# Tuning a nanobody against 6-carboxy-5,6,7,8-tetrahydropterin synthase

The target is 6-carboxy-5,6,7,8-tetrahydropterin synthase from Poribacteria bacterium.

Target sequence: MSFLTFIFRFSWNYKERTLKTTVLVPFEFYASYSLSIRETSHTHHWTLKLFVTGIPRNGMVIDILKLREITNPHIERIANTYLNENEVLDQRQAENPTCEMLCMYFFSHVAPQLEGYDVELSGVEVEIREPEGNEWGSARLEVD

Starting nanobody, numbered sequentially along the chain: EVQLVESGGGLVQAGGSLRLSCVASGIDLDRFALAWYRQPPGNERDWVATILPLFDTYADSVKGRFTVSRDNAKNTLYLQMNSLEPEDTATYYCWDILRPIWGQGTLVTVSS

Structure prediction before any mutation:
């Protein structure tokens, strides 16, 4: 058994590592919602973060301006609206526009529009804050 | 290892209805983000609908006319298409939203 045969078999079992880069692209908008029947709605500040993962080509995973062009229309349909009654968020099971539901809304619209860019929408994060309060909540949808 | 097979296409008159099926193997329908796509003759593929465990979305061109559903016992997704228009003529595909691998699809032809 030669030394070269051992080295060759060991190298065949080595898993190849590939460097990938995740670009984080943030967005902000305002919209109102309420959680209870008798609660008055308030305008809240919302942050959306898209996580796009891929191998950079010409120094970019994806053109950020293109990603914003894809994403902005979906923000515009909910920005400055009362989310509880916004028909684009109407779903079979949930009446509350939670951060989790907004993650699904953005993922479901943006992910298919990235077809052909050789990238993965690897995560969507949505955060809500009171206009002048310290209270906030967030959710992140992740692809694993 | 994941396989999704579309069926149910055919010729239908404008205003009519058709239900497409997508039979899955190698996945649990409730754990994947699945979508329907279509490719009109001579044109690029368009997204039609996304099916998440708790959230379904539709392209504006089909909202109100198309409905997605699932039957977990048969591991099958459905696309119910109502009020069909000639512009809905296309080959329809079902696949994982993040890694679409296009098979033969199922052809829907809507005549005027």
């Amino acid at each position: 058994m030669s030394f070269l045969t051992f080295i060759f078999r060991f190298s065949w079992n080595y898993k190849e590592r590939t460097l990938k880069t995740t670009v984080l692209v943030p967005f902000e908008f305002y919209a109102s919602y309420s959680l209870s029947i008798r609660e008055t709605s308030h305008t809240h500040h919302w942050t959306l973060k898209l996580f796009v993962t891929g191998i950079p080509r010409n120094g970019m995973v994806i053109d950020i301006l293109k990603l914003r062009e894809i994403t902005n229309p979906h923000i515009e349909r909910i920005a400055n609206t009362y989310l509880n009654e916004n028909e684009v968020l109407d779903q079979r099971q949930a009446e509350n526009p939670t951060c989790e539901m907004l993650c699904m809304y953005f993922f479901s619209h943006v992910a298919p529009q990235l077809e052909g860019y050789d990238v993965e929408l690897s995560g969507v994060e949505v955060e809500i804050r009171e206009p002048e309060g310290n209270e906030w909540g967030s959710a992140r949808l992740e692809v694993d | 290892e994941v396989q999704l097979v579309e069926s149910g296409g055919g010729l239908v008159q404008a205003g009519g209805s058709l239900r497409l099926s997508c039979v899955a193997s190698g996945i649990d329908l409730d754990r994947f983000a699945l979508a329907w796509y279509r490719q009109p003759p001579g044109n690029e593929r368009d997204w039609v609908a996304t099916i998440l465990p708790l959230f379904d979305t539709y392209a504006d061109s089909v909202k109100g006319r198309f409905t997605v559903s699932r039957d977990n016992a048969k591991n099958t997704l459905y696309l119910q298409m109502n009020s069909l228009e000639p512009e809905d003529t296309a080959t329809y595909y079902c696949w994982d939203i993040l890694r679409p691998i296009w098979g033969q699809g199922t052809l829907v032809t809507v005549s005027s």

However plausible they seem, the structures and binding effects described here are computed, not measured.

## CDR2 and CDR3 along the target's helix

Do the binder swaps L52V and F55L improve, impair or maintain binding? They likely maintain it, by prediction, so the starting design remains the baseline, the design to beat. Both CDR2 side chains shrink but stay hydrophobic. Position 52 keeps the target's M104 and loses F107, while position 55 keeps the target's M101, M104 and Y105 and loses Q91. The binder's D56 also gives up its backbone hydrogen bond to Q91. New packing of binder P53 against target M104, and binder L54 against target M101, may compensate.

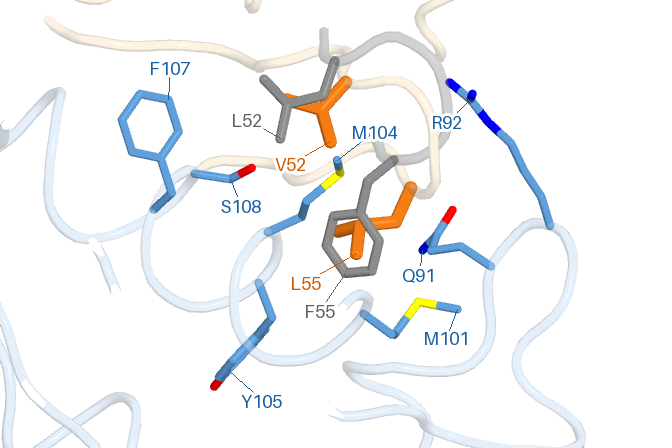
F55L and L52V, with old side chains in gray, new ones in orange, and target residues including M101, M104 and F107 in blue. The close-ups each come from a single predicted structure, whose polar contacts are dashed; a bond that most other predictions lack is treated as absent in the text.

Is a candidate with L52G, D56F, Y58R and I97M better than, worse than or the same as the baseline? Worse, in the prediction. In the baseline, L52 touches the target's M104 and F107, D56 forms a salt bridge with its R92, Y58 grazes its H109, and I97 rests on its A111 and P112. The candidate cannot be placed reliably on the target. Lost packing and a lost charge pair are plausible causes, but no single swap can be blamed.

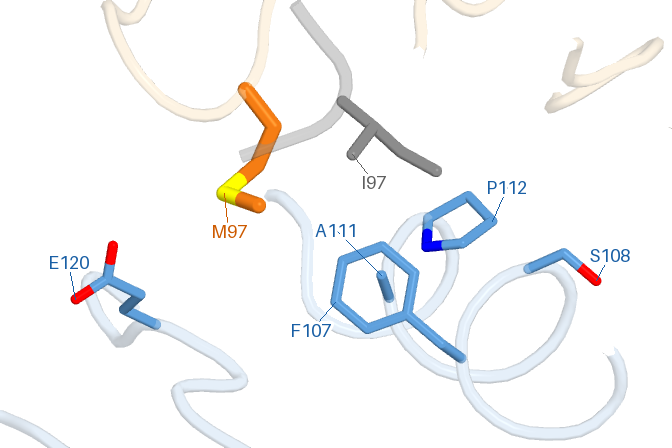
I97M, overlaid on the baseline's pose, near target F107, A111 and P112.

Does I97W weaken the interaction between binder and target? Yes, the modelled interaction weakens. This CDR3 isoleucine lies against the target's A111 and P112, and with tryptophan no dependable binding geometry emerges. The double ring may be too bulky for that spot.

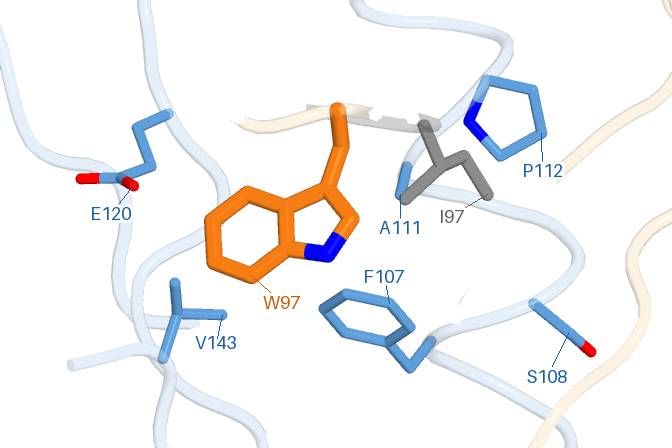
I97W, overlaid on the baseline's pose, near target A111, P112 and V143.

Can the F55Y candidate out-bind the baseline? No, it is predicted to fall short. The binder's F55 sits among the target's Q91, M101, M104 and Y105. Tyrosine adds only a hydroxyl, yet the placement becomes uncertain. With the rest of CDR2 unchanged, that polar group may be buried without a good partner.

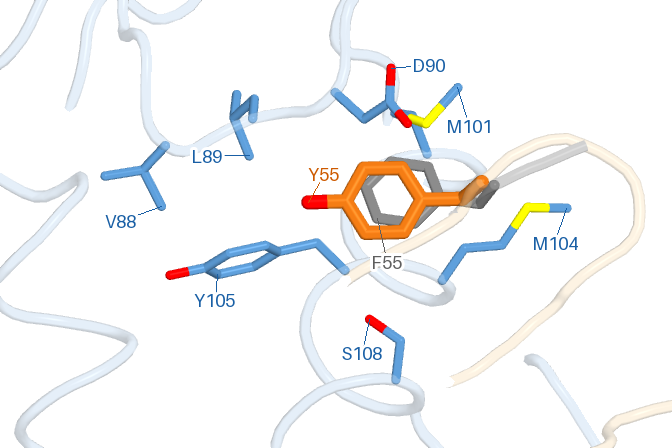
F55Y beside target D90, M101, M104 and Y105.

Does L98I reduce the binder's affinity for the target? No, predicted affinity increases, and the swap joins the baseline. Leucine at this CDR3 position touches the target's F107, E120 and V143, whereas isoleucine keeps only V143. In the binder's framework, Y37 gains a hydrogen bond to the backbone of target P112, K63 no longer sits close to the like-charged target R77, and R45 loses its salt bridge with target E115. The benefit may come from a small repositioning of the whole binder.

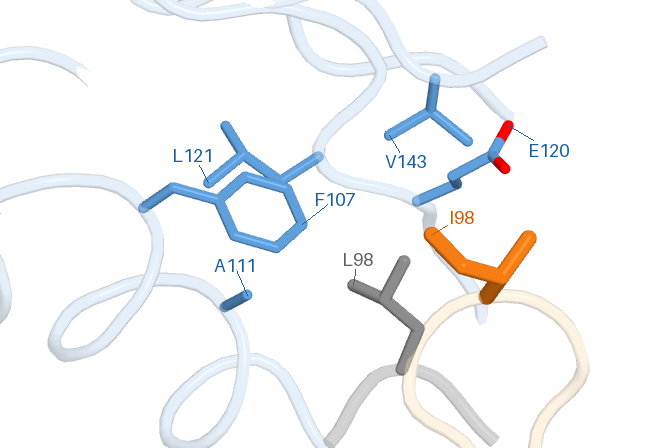
L98I beside target F107, E120 and V143.

## Charged and polar positions in the loops

Is binding impaired by R31K with R99L? Yes, predicted binding is severely impaired. R31 in CDR1 forms a salt bridge with the target's D144, while R99 in CDR3 has no stable contact. The candidate finds no convincing position. Lysine keeps the charge but may not reproduce arginine's reach, or R99 may support its own loop; the pair leaves this unresolved.

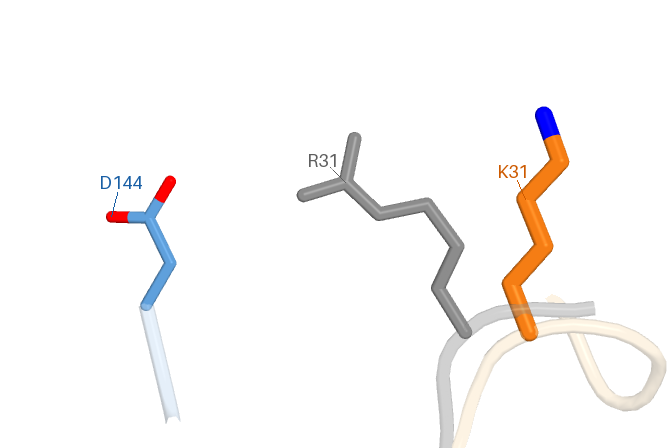
R31K, overlaid on the baseline's pose, near target D144.

Would you expect L54D with F55Y to improve, impair or maintain binding? The pair is predicted to impair it greatly. The binder's L54 and F55 both cover the target's M104, and after the swaps the complex cannot be modelled with confidence. Aspartate is costly to strip of water and probably suits this greasy patch poorly, though F55Y has already fared badly alone and may share the blame.

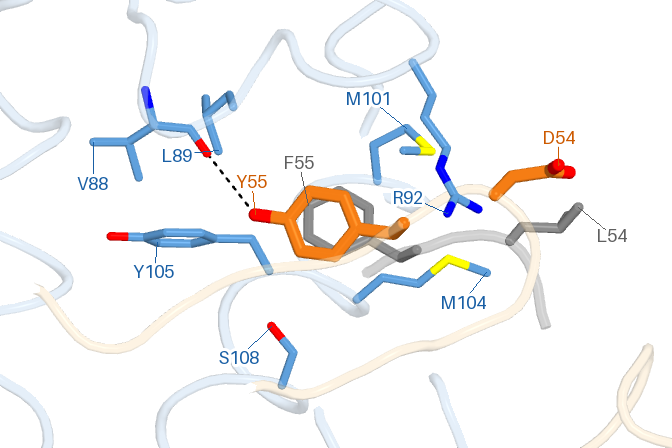
L54D and F55Y near target R92, M101, M104 and Y105.

Is the candidate with T57A and P100K better, worse or the same at binding? Far better, as computed, and both swaps are carried forward. In CDR2, alanine gives up threonine's hydrogen bond to the target's S108 but still nestles against S108 and H109. In CDR3, proline has no lasting contact, whereas lysine hydrogen-bonds to the backbone of the target's V119. A closer fit at 57 and a new anchor at 100 may both contribute.

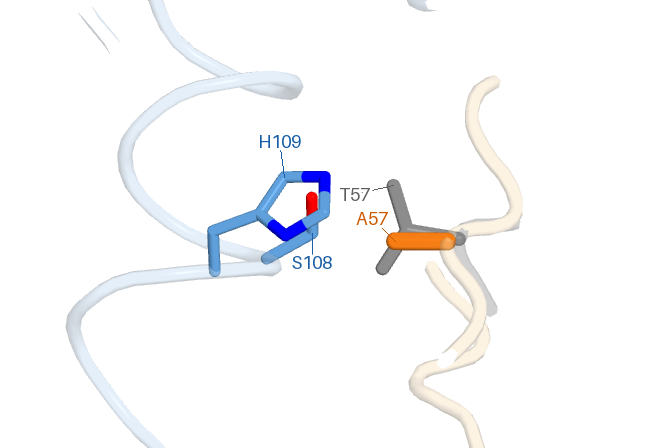
T57A beside target S108 and H109.

## Around target M104, F107 and S108

Does L52I weaken the interaction? No, the modelled interaction is essentially unaffected, and the baseline keeps leucine. Isoleucine holds on to the target's M104 and F107 while losing S108, which suggests that a similar hydrophobic shape serves equally well.

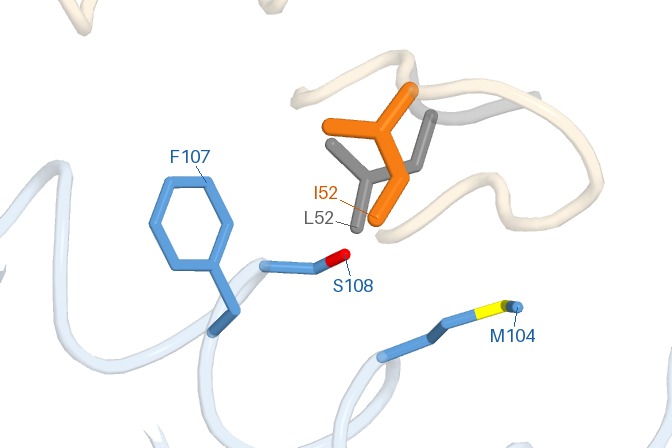
L52I beside target M104, F107 and S108.

Can the L52T candidate out-bind the baseline? No, it ties in the prediction and is not kept. Of leucine's partners, the smaller, more polar threonine retains only the target's M104. Meanwhile the binder's A33, P53 and L54 pick up the target's F107, M104 and E100, respectively, so its neighbors seem to make up the difference.

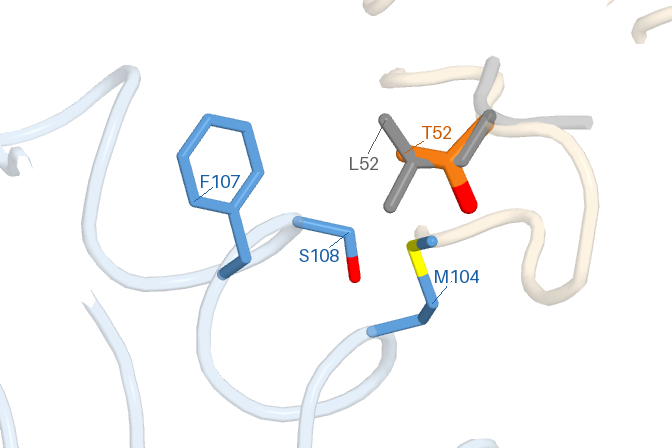
L52T beside target M104, F107 and S108.

Does A57I reduce affinity for the target? Yes, computed affinity drops sharply. The binder's alanine fits against the target's S108 and H109, while isoleucine leaves no trustworthy pose. Together with the favorable candidate containing T57A, this suggests little room for a branched side chain here.

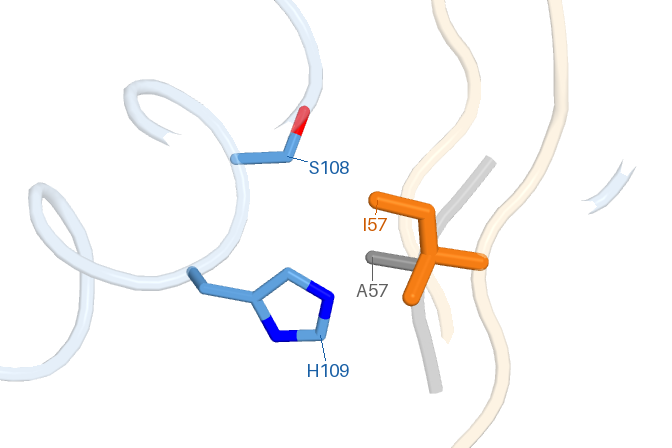
A57I beside target S108 and H109.

Is binding impaired by A33G with L52I? Yes, it is predicted to be heavily impaired. A33 in CDR1 only brushes the target's F107, and glycine loses even that, while I52 still meets the target's M104 and F107. Because L52I alone is neutral, suspicion falls on A33G. So faint a contact hardly explains the loss; glycine's flexibility may loosen the binding surface.

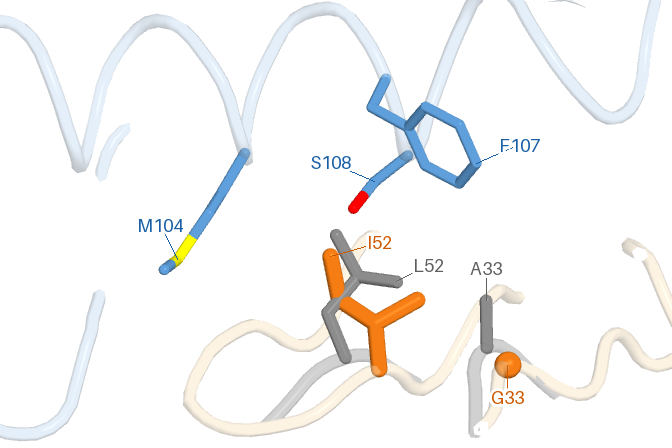
A33G and L52I near target M104, F107 and S108.

Is A33L likely to improve, impair or maintain binding? It is expected to impair it greatly. Leucine makes fuller contact with the target's F107 than alanine does, so the contacts alone do not explain the result. With glycine also disfavored, binder position 33 seems to need a methyl group's worth of bulk, and more may crowd its neighbors.

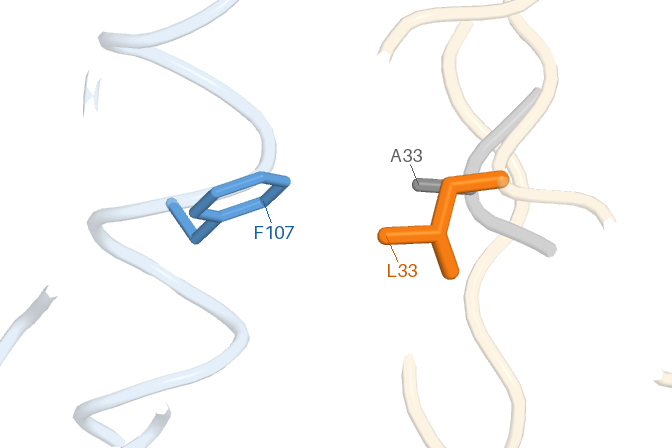
A33L beside target F107.

Does the L54I candidate bind better than, worse than or the same as the baseline? About the same, by prediction, so leucine stays. Either side chain lies against the target's M104. The binder's D56 regains a salt bridge with target R92 that the baseline now lacks, but with no clear net benefit.

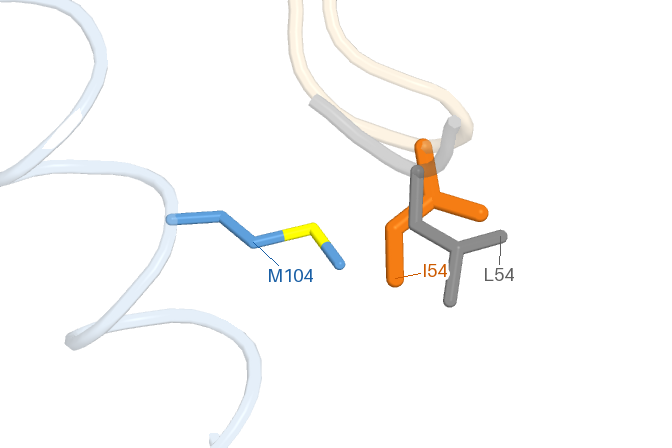
L54I beside target M104.

## The target's loops and neighboring surface

Does K100F weaken the interaction? Yes, it weakens in the model. Phenylalanine trades lysine's hydrogen bond to the backbone of target V119 for contact with target E120, and the binder's A33 gains packing against target F107. The ring cannot donate that bond and probably suits an acidic neighbor less well, which supports a role for K100 itself.

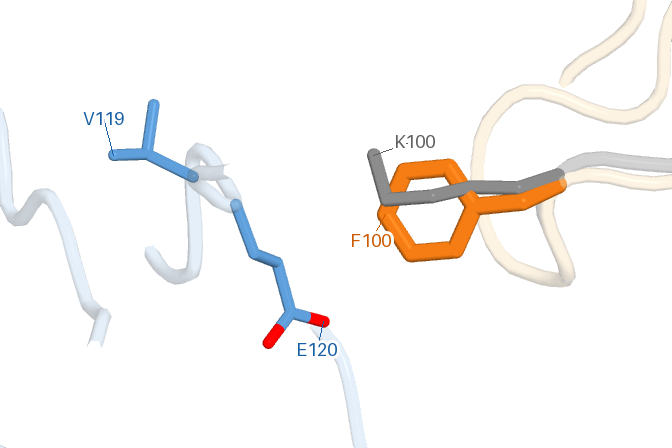
K100F beside target V119 and E120.

Can the D56V candidate out-bind the baseline? Yes, it is predicted to, and it becomes the new baseline. The hydrogen bond to the target's Q91 survives because it uses the binder's backbone, while binder A57 loses contact with target S108. These contacts do not account for the gain. Valine may favor the local backbone shape, or remove a charge that has no steady partner.

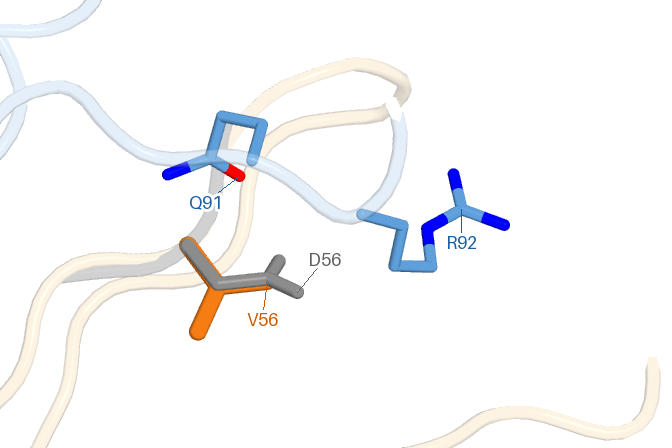
D56V beside target Q91 and R92.

Do F32A, L52V, P53Y and F55Y together reduce affinity? No, predicted affinity rises, and all four swaps are kept. Binder position 32 has no steady contact before or after. V52 now meets the target's F107 and S108, and Y53 reaches its M104, which binder L54 leaves. Y55 stays against the target's M101, M104, Y105 and S108, exchanges Q91 for D90 and Q93, and hydrogen-bonds to the D90 backbone.

Nearby, the backbone bond from binder V56 moves from target Q91 to D90, binder K63 bonds to the backbone of target V88, and binder A33 settles against target F107. Since F55Y alone fares worse on the starting design, tyrosine probably depends on its altered surroundings, although no single swap can take the credit.

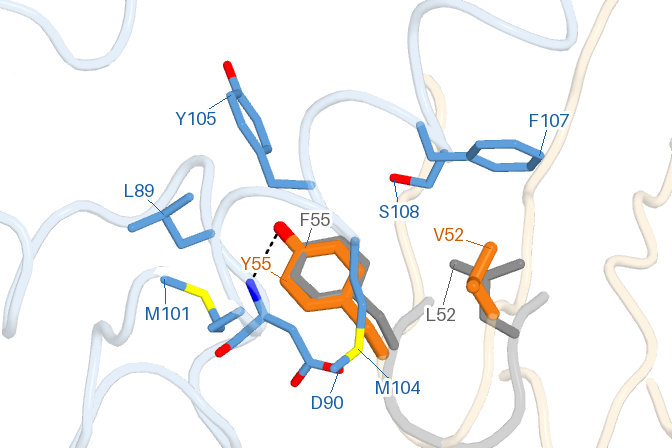
F55Y and L52V near target D90, M104, Y105, F107 and S108.

## The whole interface

The best design carries F32A, L52V, P53Y, F55Y, D56V, T57A, L98I and P100K. It is predicted to bind far better than the start, and its interface is modelled with confidence.

Its sequence: EVQLVESGGGLVQAGGSLRLSCVASGIDLDRAALAWYRQPPGNERDWVATIVYLYVAYADSVKGRFTVSRDNAKNTLYLQMNSLEPEDTATYYCWDIIRKIWGQGTLVTVSS

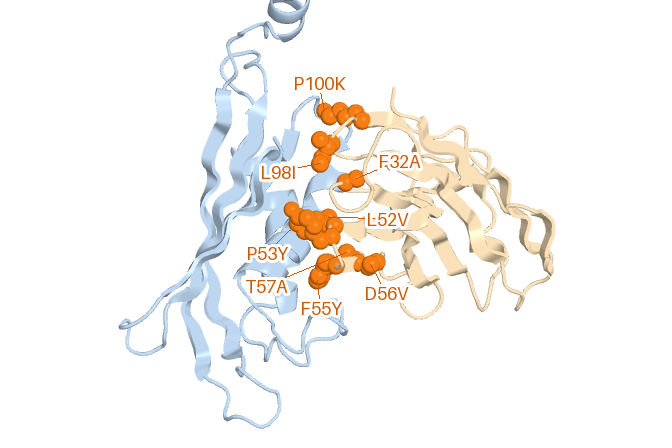
The whole complex, with the target in pale blue, the binder in pale orange, and side chains that differ from the start as orange spheres.

The predictions favor a binder that covers the target's helix from M101 to E115 with mostly hydrophobic side chains. In CDR2, that means a ring or other sizable nonpolar group at 55 against target M101, M104 and Y105, joined in the best design by Y53 on M104. Alanine is preferred at 33 and 57, facing target F107 and H109, and isoleucine at 97 and 98, facing target F107 and V143. Position 52 tolerates several medium or small side chains, 54 accepts leucine or isoleucine, and 56 favors valine over aspartate.

Hydrogen bonds to the target's backbone complete the fit: Y55 and V56 to D90, L54 to R92, and K100 to V119. The binder's Y37, T50 and K63 add others, its W47, W95 and W102 add packing, and its D60 pairs with target R77, though no swap tests these positions.

The predictions disfavor extra bulk at binder positions 33, 57 and 97, phenylalanine at 100, and tyrosine at 55 in an otherwise unchanged CDR2. On the less direct evidence of combined swaps, they also argue against glycine at 33, aspartate at 54, and replacing R31 and R99 together.